# Minibinder substitutions against a Pseudomonadota acetyltransferase

An arginine, set beside a phenylalanine in an exposed loop, marks the binding site on this acetyltransferase from Pseudomonadota. The site also takes in the target's N-terminal strands and C-terminal tail. A 93-residue minibinder meets it with helices, loops and a terminal strand. All structures and effects on binding described here are computed predictions, not measurements.

Target sequence: MKTFATLARSCLERDAGRTVAAFTVDASYVSTDAHEGLPLVAFDLLPTRFPPAGHDVLIPLGFRQMNGLRIAKCAQAKAMGYTLASYVSSRAIVWPETAIGENVLIYEQANLQPFVTLGPDVTVRAGVNIGHHSVVGDHCFIASGAVTGGKVTIGARCCIGLGAVIRDGVRIADRCFIGAGAVVVSDTEPDGVYVGNPAKRMVGKISRDVTM

Starting binder: MKHVDDDDDEEDEEFVAKIFREINEIFKKYEEDGDPKADEKLQEKLEELLDKYPERIEELEENNPELSQILWSLLSQYEEFLNDTHISAVIPR

The two are predicted to dock like this:
Amino acid sequence: MKTFATLARSCLERDAGRTVAAFTVDASYVSTDAHEGLPLVAFDLLPTRFPPAGHDVLIPLGFRQMNGLRIAKCAQAKAMGYTLASYVSSRAIVWPETAIGENVLIYEQANLQPFVTLGPDVTVRAGVNIGHHSVVGDHCFIASGAVTGGKVTIGARCCIGLGAVIRDGVRIADRCFIGAGAVVVSDTEPDGVYVGNPAKRMVGKISRDVTM
Amino acid sequence: MKHVDDDDDEEDEEFVAKIFREINEIFKKYEEDGDPKADEKLQEKLEELLDKYPERIEELEENNPELSQILWSLLSQYEEFLNDTHISAVIPR
Repeated sequence: MKTFATLARSCLERDAGRTVAAFTVDASYVSTDAHEGLPLVAFDLLPTRFPPAGHDVLIPLGFRQMNGLRIAKCAQAKAMGYTLASYVSSRAIVWPETAIGENVLIYEQANLQPFVTLGPDVTVRAGVNIGHHSVVGDHCFIASGAVTGGKVTIGARCCIGLGAVIRDGVRIADRCFIGAGAVVVSDTEPDGVYVGNPAKRMVGKISRDVTM
Repeated sequence: MKHVDDDDDEEDEEFVAKIFREINEIFKKYEEDGDPKADEKLQEKLEELLDKYPERIEELEENNPELSQILWSLLSQYEEFLNDTHISAVIPR
């Protein structure tokens, strides 16, 4: 089974011509000293073996804990002195005005229309379309095939589900989870889980138990 | 036969909530173990879970299509979870 780290390595090496020297993970997850034929190094020991002066880190974690695991790991790596790399697929469309910040991952067939801006640590999965003049806040995960219209605002730390549709001009508030296939036609409120067509905010027991 | 009673809606909501609680327990178990094969085990357990309640899920789809849509909208994210590990890449500058 391929992991996001395996996919990121494949993209870096096969598409971007960049070498991956090692993998890193928290010490509690280290079971061997190698992963996929490369060194597997406990994160707290990483600076000793792979010093920040000569290495970047790419953190292709997904959206667990509303992107919180990735956010924490990015902050930890930067505190250790690492620069975070980025990846933009050669098969994506991204215009020159869209700055690519730290730990931004843009996968194949993504189409970022003109005048889109992205915050750092944004993952744009394959086949996503982000409409013109849209703004994506920090630490978002936009799953494969999601589509926005133009002038959409997506707040910080959002998870946009597989194949979700966001209507022109909609504002997605911070920390929202948009379910797969949802059709969002109205602005959202912070910390909401939105599903369905048209998308509605979930309330009650179900919203409390959706942690992923 | 349609259910219009609020108690029936609460039973359906509790069933969906139960499914997500069981999913969370599966993730917690395999994430906490630090197992390199955790994603494969996770997929197997999620498939077992969905096969555990086939008649209840079918009843939900027939009688409460809005909640069924919610269940499947959220479950569709779980393939991305199978790829989501704790491993990062180190790149020479």

Every substitution is in the binder. Each variant is built on and compared with the current lead, initially the starting binder.

## Asparagine 24 to leucine, serine 88 to proline

This variant is disfavored by the calculation and is set aside. In helix 1, Asn24 hydrogen-bonds to the target's Thr211 and Asp209 backbone, whereas leucine only rests against Asp209. On the strand, Pro88 keeps serine's contacts with target Thr24 and Ile59, so the lost polar bonds are the likelier cause.

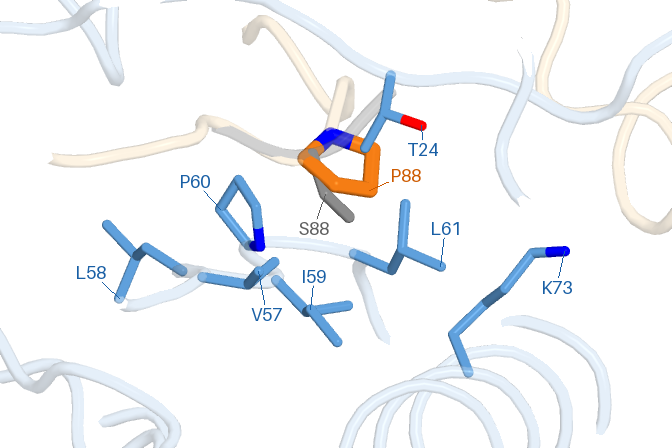
Serine 88 to proline near target Thr24 and Ile59, with the old side chain gray, the new one orange and target residues blue. Each close-up shows one of several predicted models, with close polar atoms joined by dashes; the discussion ignores those that don't recur across predictions.

## Alanine 17 to tyrosine, aspartate 84 to methionine, histidine 86 to phenylalanine

The combination is predicted to be severely damaging. No reliable bound arrangement emerges, so only the old contacts offer clues. Ala17 lies against target Asp209, Asp84 hydrogen-bonds to the target backbone from Gly62 to Arg64, and His86 bonds to target Tyr29. Hydrophobic replacements probably cannot supply those loop bonds.

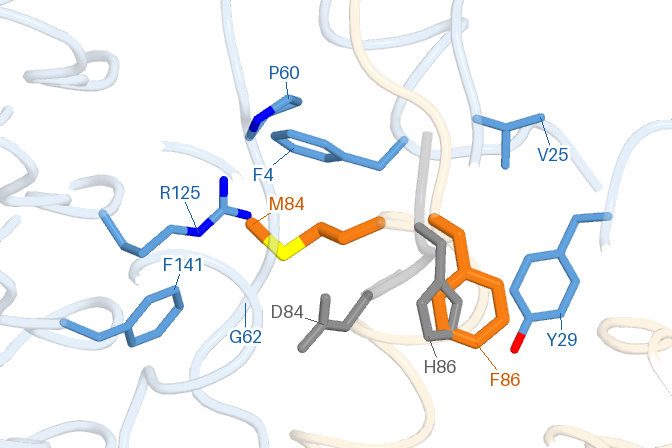
Aspartate 84 to methionine and histidine 86 to phenylalanine, with target Phe4, Tyr29 and Gly62.

## Glycine 34 to asparagine, phenylalanine 81 to methionine, alanine 89 to leucine

These substitutions are expected to enhance affinity, and the variant becomes the current lead. Where Ala89 offers its small side chain only to target Phe23, leucine also reaches Ala8, Arg9, Val20 and Leu58, plausibly filling a mostly hydrophobic hollow. Met81 in helix 4 retains target Phe63 and Arg64 and adds Met212, while loop residue Asn34 meets target Ser28. The credit cannot be divided among them.

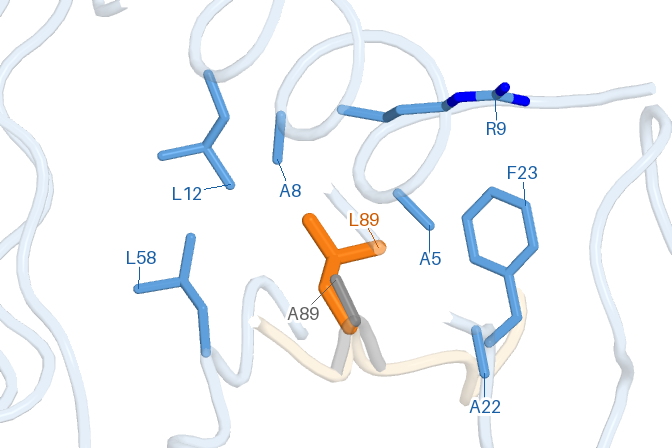
Alanine 89 to leucine among target Ala8, Arg9, Phe23 and Leu58.

## Aspartate 35 to lysine, isoleucine 91 to leucine

The calculation favors this pair, and both are carried forward. Leu91 preserves the contact with target Leu12 and the backbone bond to Asp56, and extends to Arg18. Lys35, like the aspartate before it, only grazes target Tyr29. Nearby binder Lys37 gains target Thr3 and His35, so part of the benefit may be indirect.

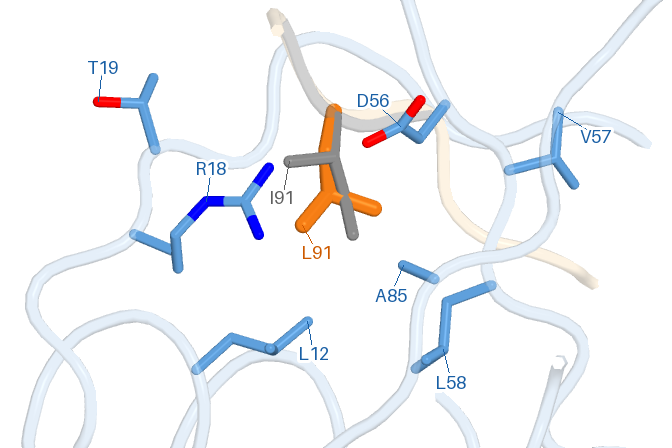
Isoleucine 91 to leucine beside target Leu12, Arg18 and Asp56.

## Phenylalanine 20 to tryptophan, glutamine 69 to arginine, glutamate 80 to tryptophan

A large reduction in affinity is expected. Phe20 sits against target Ile206, Asp209 and Val210, but tryptophan keeps only Val210, and binder Asn24 loses its bonds to the tail. Position 69 contributes little before or after. Trp80 adds target Arg125, Phe141 and Leu162, which apparently does not offset the disturbance at helix 1.

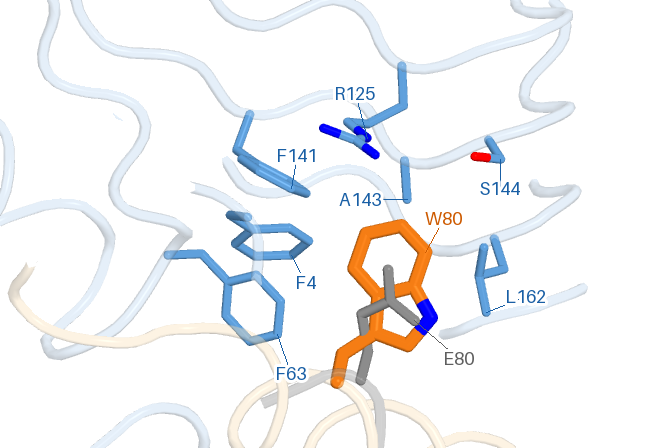
Glutamate 80 to tryptophan among target Phe63, Arg125, Phe141 and Leu162.

## Aspartate 39 to glutamate, histidine 86 to arginine

The prediction for this pair is damaging, and the current lead stands. Arg86 maintains histidine's bond to target Tyr29 and adds Leu69, but it brings a positive charge close to target Arg64, a likely source of repulsion. Glu39 in helix 2 newly reaches target Met1 and Thr3, while binder Lys37 loses its contacts.

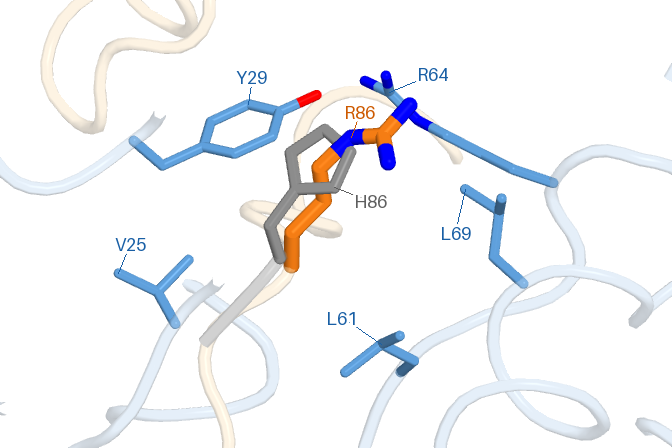
Histidine 86 to arginine near target Tyr29, Arg64 and Leu69.

## Phenylalanine 20 to lysine, asparagine 24 to glutamate, histidine 86 to leucine

The calculation strongly disfavors this variant. Lys20 retains only target Val210, and Glu24 trades asparagine's hydrogen bonds for a contact with Met212. Leu86 gains hydrophobic neighbors in target Leu61 and Leu69 but cannot bond to Tyr29. Any of these losses could contribute.

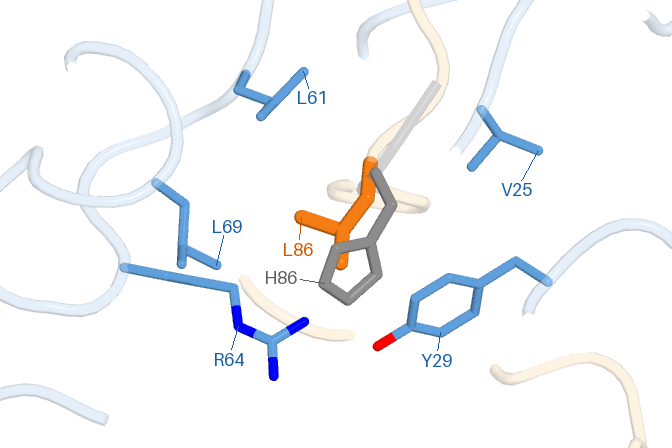
Histidine 86 to leucine with target Tyr29, Leu61 and Leu69.

## Leucine 74 to phenylalanine, glutamine 77 to asparagine, leucine 91 to isoleucine

Affinity is expected to fall sharply. In helix 4, Gln77 touches target Gly161, Phe177 and Ala180 and bonds to the Leu162 backbone, while the shorter asparagine keeps only Phe177. Phe74 adds target Val193 to leucine's contacts, and Ile91 gives up Arg18. Lost reach at position 77 is one plausible cause.

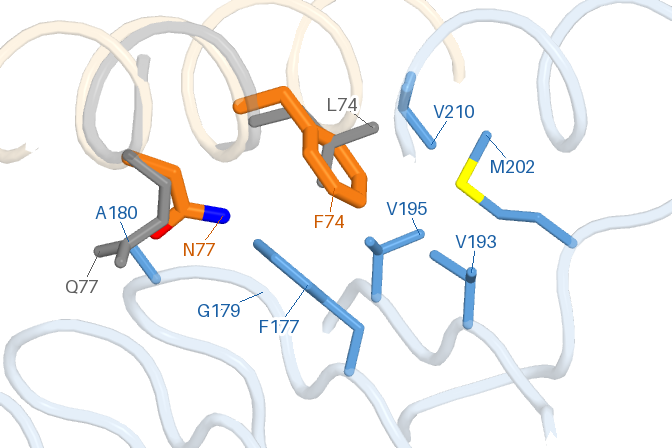
Leucine 74 to phenylalanine and glutamine 77 to asparagine near target Phe177, Ala180 and Val193.

## Arginine 21 to aspartate, phenylalanine 27 to isoleucine, serine 73 to glycine

This set is predicted to be advantageous and becomes the current lead. The salt bridge from position 21 switches from target Asp209 to Lys205, and position 27 moves from target Arg64 to Thr211 and Met212. Gly73 gives up serine's bond to the target's Ala180 backbone. Binder Phe20 gains target Val193, Met202 and Lys205, suggesting that helix 1 settles into a better fit against the tail.

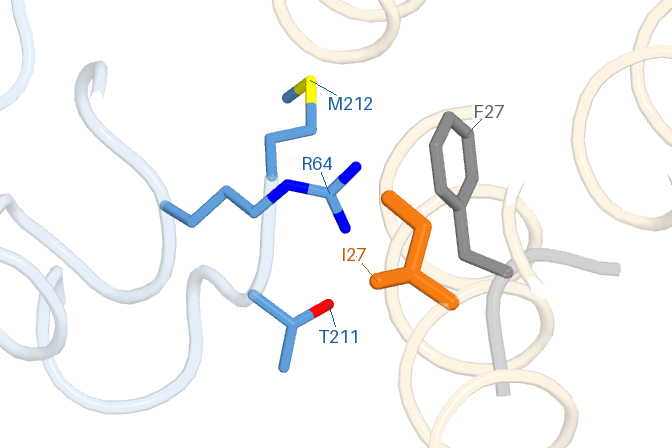
Phenylalanine 27 to isoleucine with target Arg64, Thr211 and Met212.

## Proline 36 to serine, methionine 81 to tyrosine, valine 90 to alanine

Severe damage is predicted here. Val90 nestles among target Ala22, Thr24, Leu46, Phe50 and His55, whereas alanine keeps the backbone bonds but touches only Leu46. Tyr81 has the same partners as methionine, and position 36 stays peripheral. An underfilled pocket at position 90 is the simplest explanation.

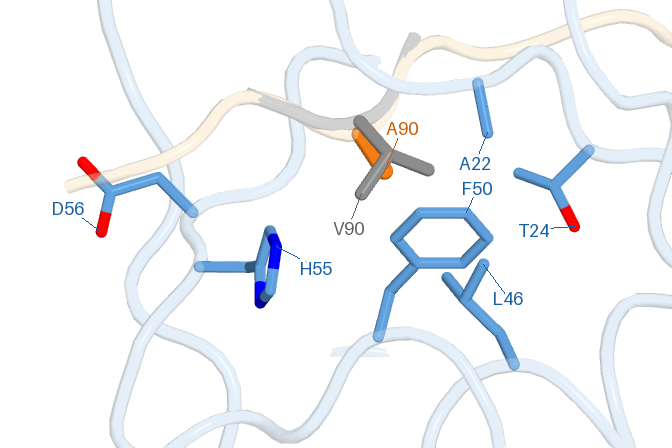
Valine 90 to alanine among target Ala22, Leu46, Phe50 and His55.

## Isoleucine 27 to lysine, leucine 89 to isoleucine, arginine 93 to glutamate

These changes are expected to reduce affinity greatly. The terminal Arg93 forms a salt bridge with target Asp56 and bonds to the backbone of Pro52, Ala53 and His55. Glutamate loses these and puts a negative charge near an acidic residue. Lys27 exchanges its contacts with target Thr211 and Met212 for a bond to the Val210 backbone, and binder Phe20 loses neighbors. Ile89 keeps most of leucine's partners and seems less responsible.

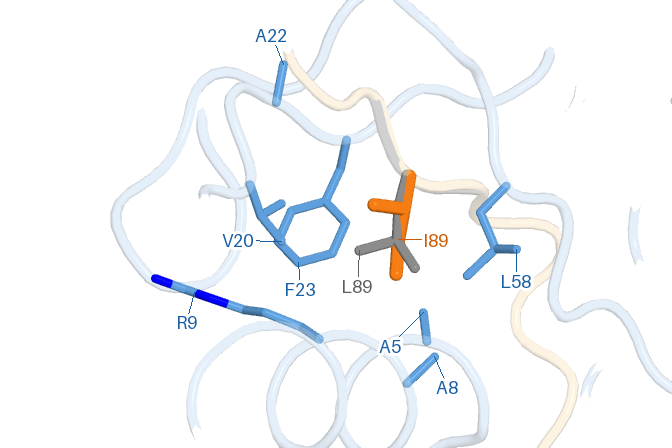
Leucine 89 to isoleucine near target Ala8, Val20 and Phe23.

## Lysine 35 to leucine, aspartate 39 to asparagine

The pair is disfavored by the calculation. In the current lead, Asp39 forms a salt bridge with target Arg64, and neutral asparagine leaves only a hydrogen bond, probably a weaker attraction. Leu35 stays on target Tyr29 but loses lysine's contact with Ser28.

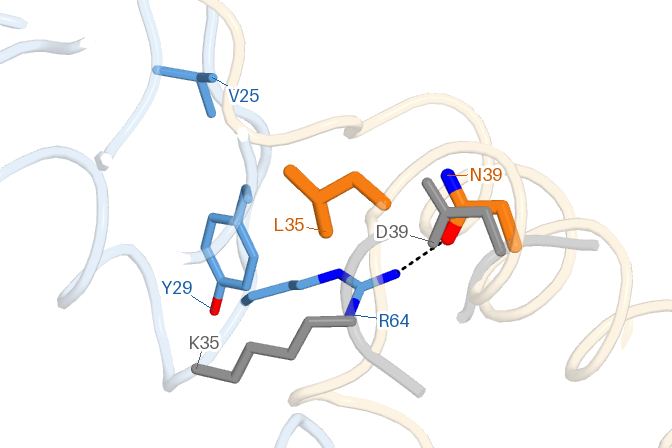
Lysine 35 to leucine and aspartate 39 to asparagine near target Tyr29 and Arg64, with the old binder laid onto the new pose.

## Phenylalanine 20 to asparagine, lysine 35 to glutamine

This variant is predicted to be highly damaging. Phe20 lies among target Val193, Met202, Lys205, Val210 and Met212, and small, polar asparagine reaches only Met202. Gln35 hardly meets target Tyr29. Binder Asn24 also loses bonds to Thr211, suggesting that the phenyl ring helps hold the tail in place.

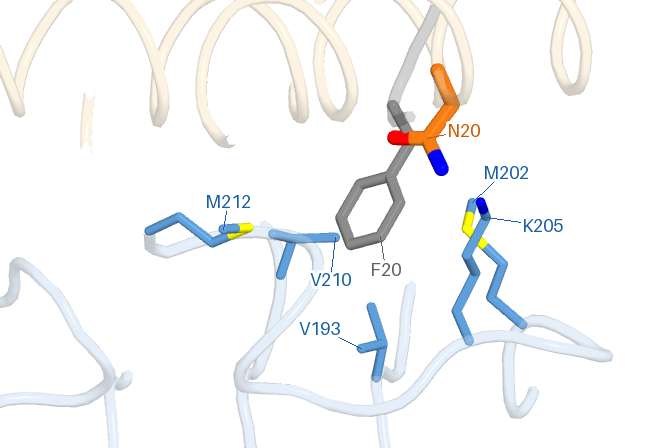
Phenylalanine 20 to asparagine among target Val193, Met202, Val210 and Met212.

## Asparagine 24 to histidine, leucine 42 to glutamate

A steep drop in affinity is expected. Asn24 hydrogen-bonds to target Thr211 and the Met212 backbone, while histidine bonds to the Asp209 backbone instead and merely touches Met212. Leu42 has little target contact and Glu42 has no stable one, though the new charge might disturb the binder's own fold.

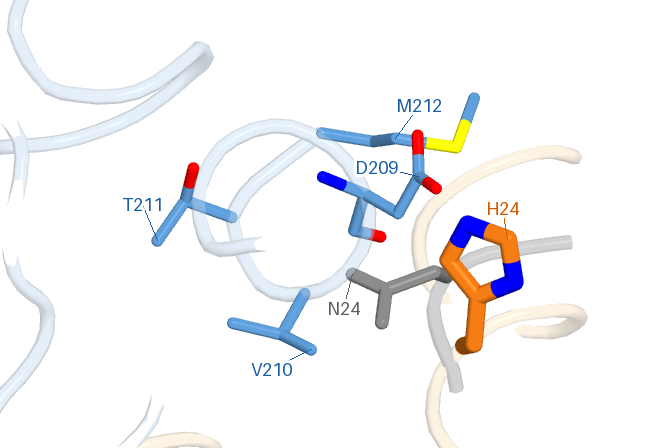
Asparagine 24 to histidine beside target Asp209, Thr211 and Met212.

## Leucine 74 to valine, glutamine 77 to glutamate, leucine 89 to threonine

The calculation heavily disfavors this combination. Thr89 keeps target Val20 and Phe23 but withdraws from Ala8 and Arg9. Glu77 stays near target Phe177 and Ala180, with a backbone bond shifting from Ile178 to Leu162, and position 74 remains marginal. Charge and polarity in hydrophobic surroundings may be costly, but the contacts do not single out a cause.

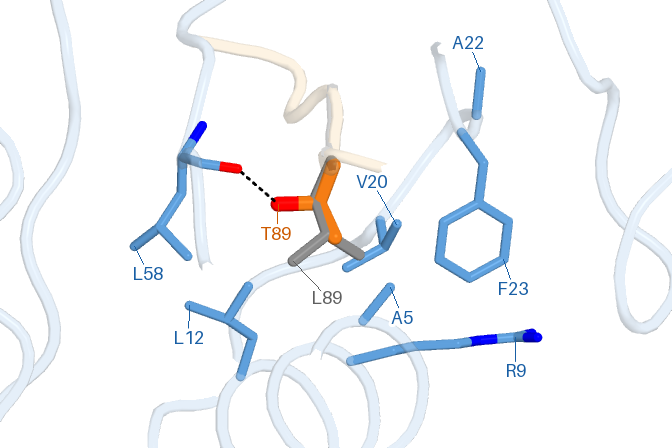
Leucine 89 to threonine near target Arg9, Val20, Phe23 and Leu58.

## Glutamate 80 to aspartate, leucine 89 to valine

Both together are predicted to be tolerated, with no clear gain, so the current lead stays. Asp80 keeps target Phe63 and loses Leu162. Val89 shrinks back to target Val20 and Phe23, much as threonine does, suggesting that lost bulk here does not alone explain the previous variant.

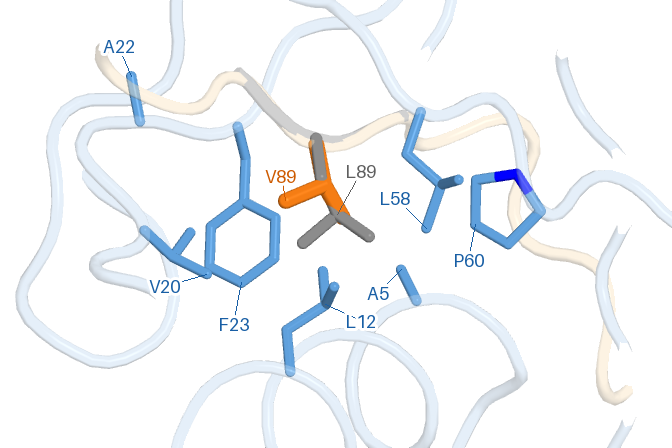
Leucine 89 to valine near target Val20, Phe23 and Leu58.

## Asparagine 24 to histidine, proline 92 to isoleucine

This pair is expected to reduce affinity. His24 only brushes target Asp209 and Val210, without asparagine's hydrogen bonds. Ile92 keeps proline's contacts with target Thr19 and Ala21 and adds backbone bonds to Arg18 and Thr19. Position 24 therefore looks the more probable liability.

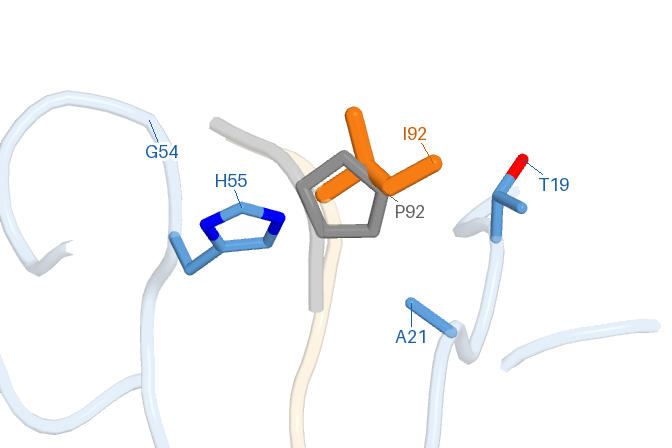
Proline 92 to isoleucine beside target Thr19 and Ala21.

## Alanine 17 to glycine, leucine 89 to glutamine, leucine 91 to valine

Predicted affinity is essentially unchanged, and the variant is not adopted. Gln89 covers much of leucine's surface and bonds to the target's Ala5 backbone, which may compensate for its polarity. Val91 keeps target Arg18 but loses Leu12, and position 17 remains at the margin.

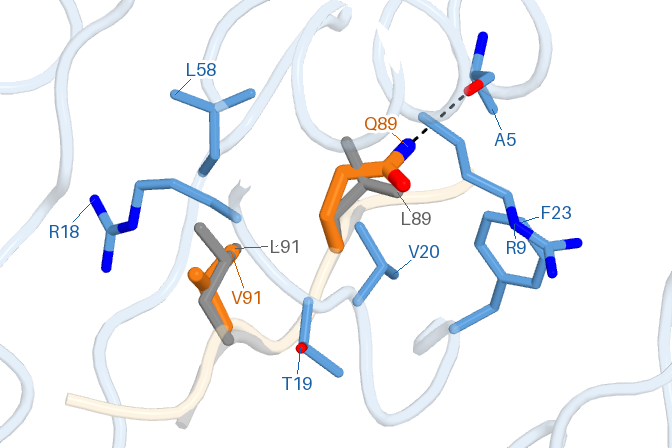
Leucine 89 to glutamine and leucine 91 to valine with target Ala5, Arg18 and Phe23.

## The resulting design

The best design carries Asp21, Ile27, Asn34, Lys35, Gly73, Met81, Leu89 and Leu91. The calculation favors it strongly over the starting binder and models its interface with confidence.

Final binder: MKHVDDDDDEEDEEFVAKIFDEINEIIKKYEEDNKPKADEKLQEKLEELLDKYPERIEELEENNPELSQILWGLLSQYEEMLNDTHISLVLPR

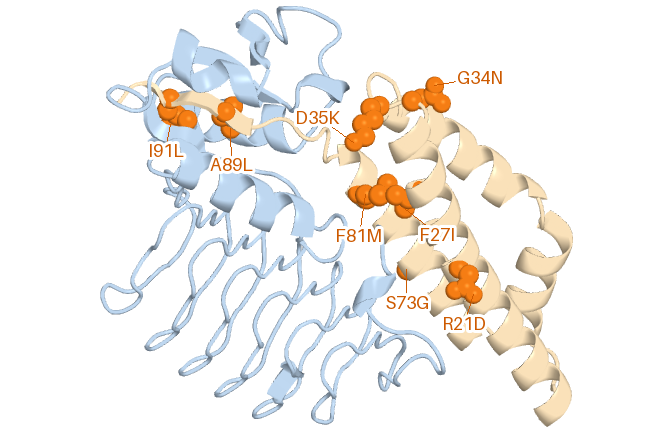
The final complex, with the target pale blue, the binder pale orange and side chains that differ from the start as orange spheres.

## What the target wants

Because substitutions come in groups, these preferences are inferences. At the target's tail, the predictions favor phenylalanine at binder position 20 and hydrogen-bonding asparagine at 24, supported by Asp21 and Ile27. Every variant replacing Phe20 or Asn24 is disfavored.

Around target Arg64, they favor acidic binder residues at 31, 39 and 84, with His86 bonding to target Tyr29. In helix 4, neutral Gln77 has the length to reach the target backbone near Phe177.

On the strand, they favor intact backbone pairing, valine at 90, leucine at 91 and arginine at 93 opposite target Asp56. Position 89 is more permissive, with leucine, valine and glutamine all appearing in comparable designs. The changes to avoid are added positive charge near target Arg64, negative charge near target Asp56, a smaller side chain at binder position 90, and extra bulk gained at the expense of existing hydrogen bonds.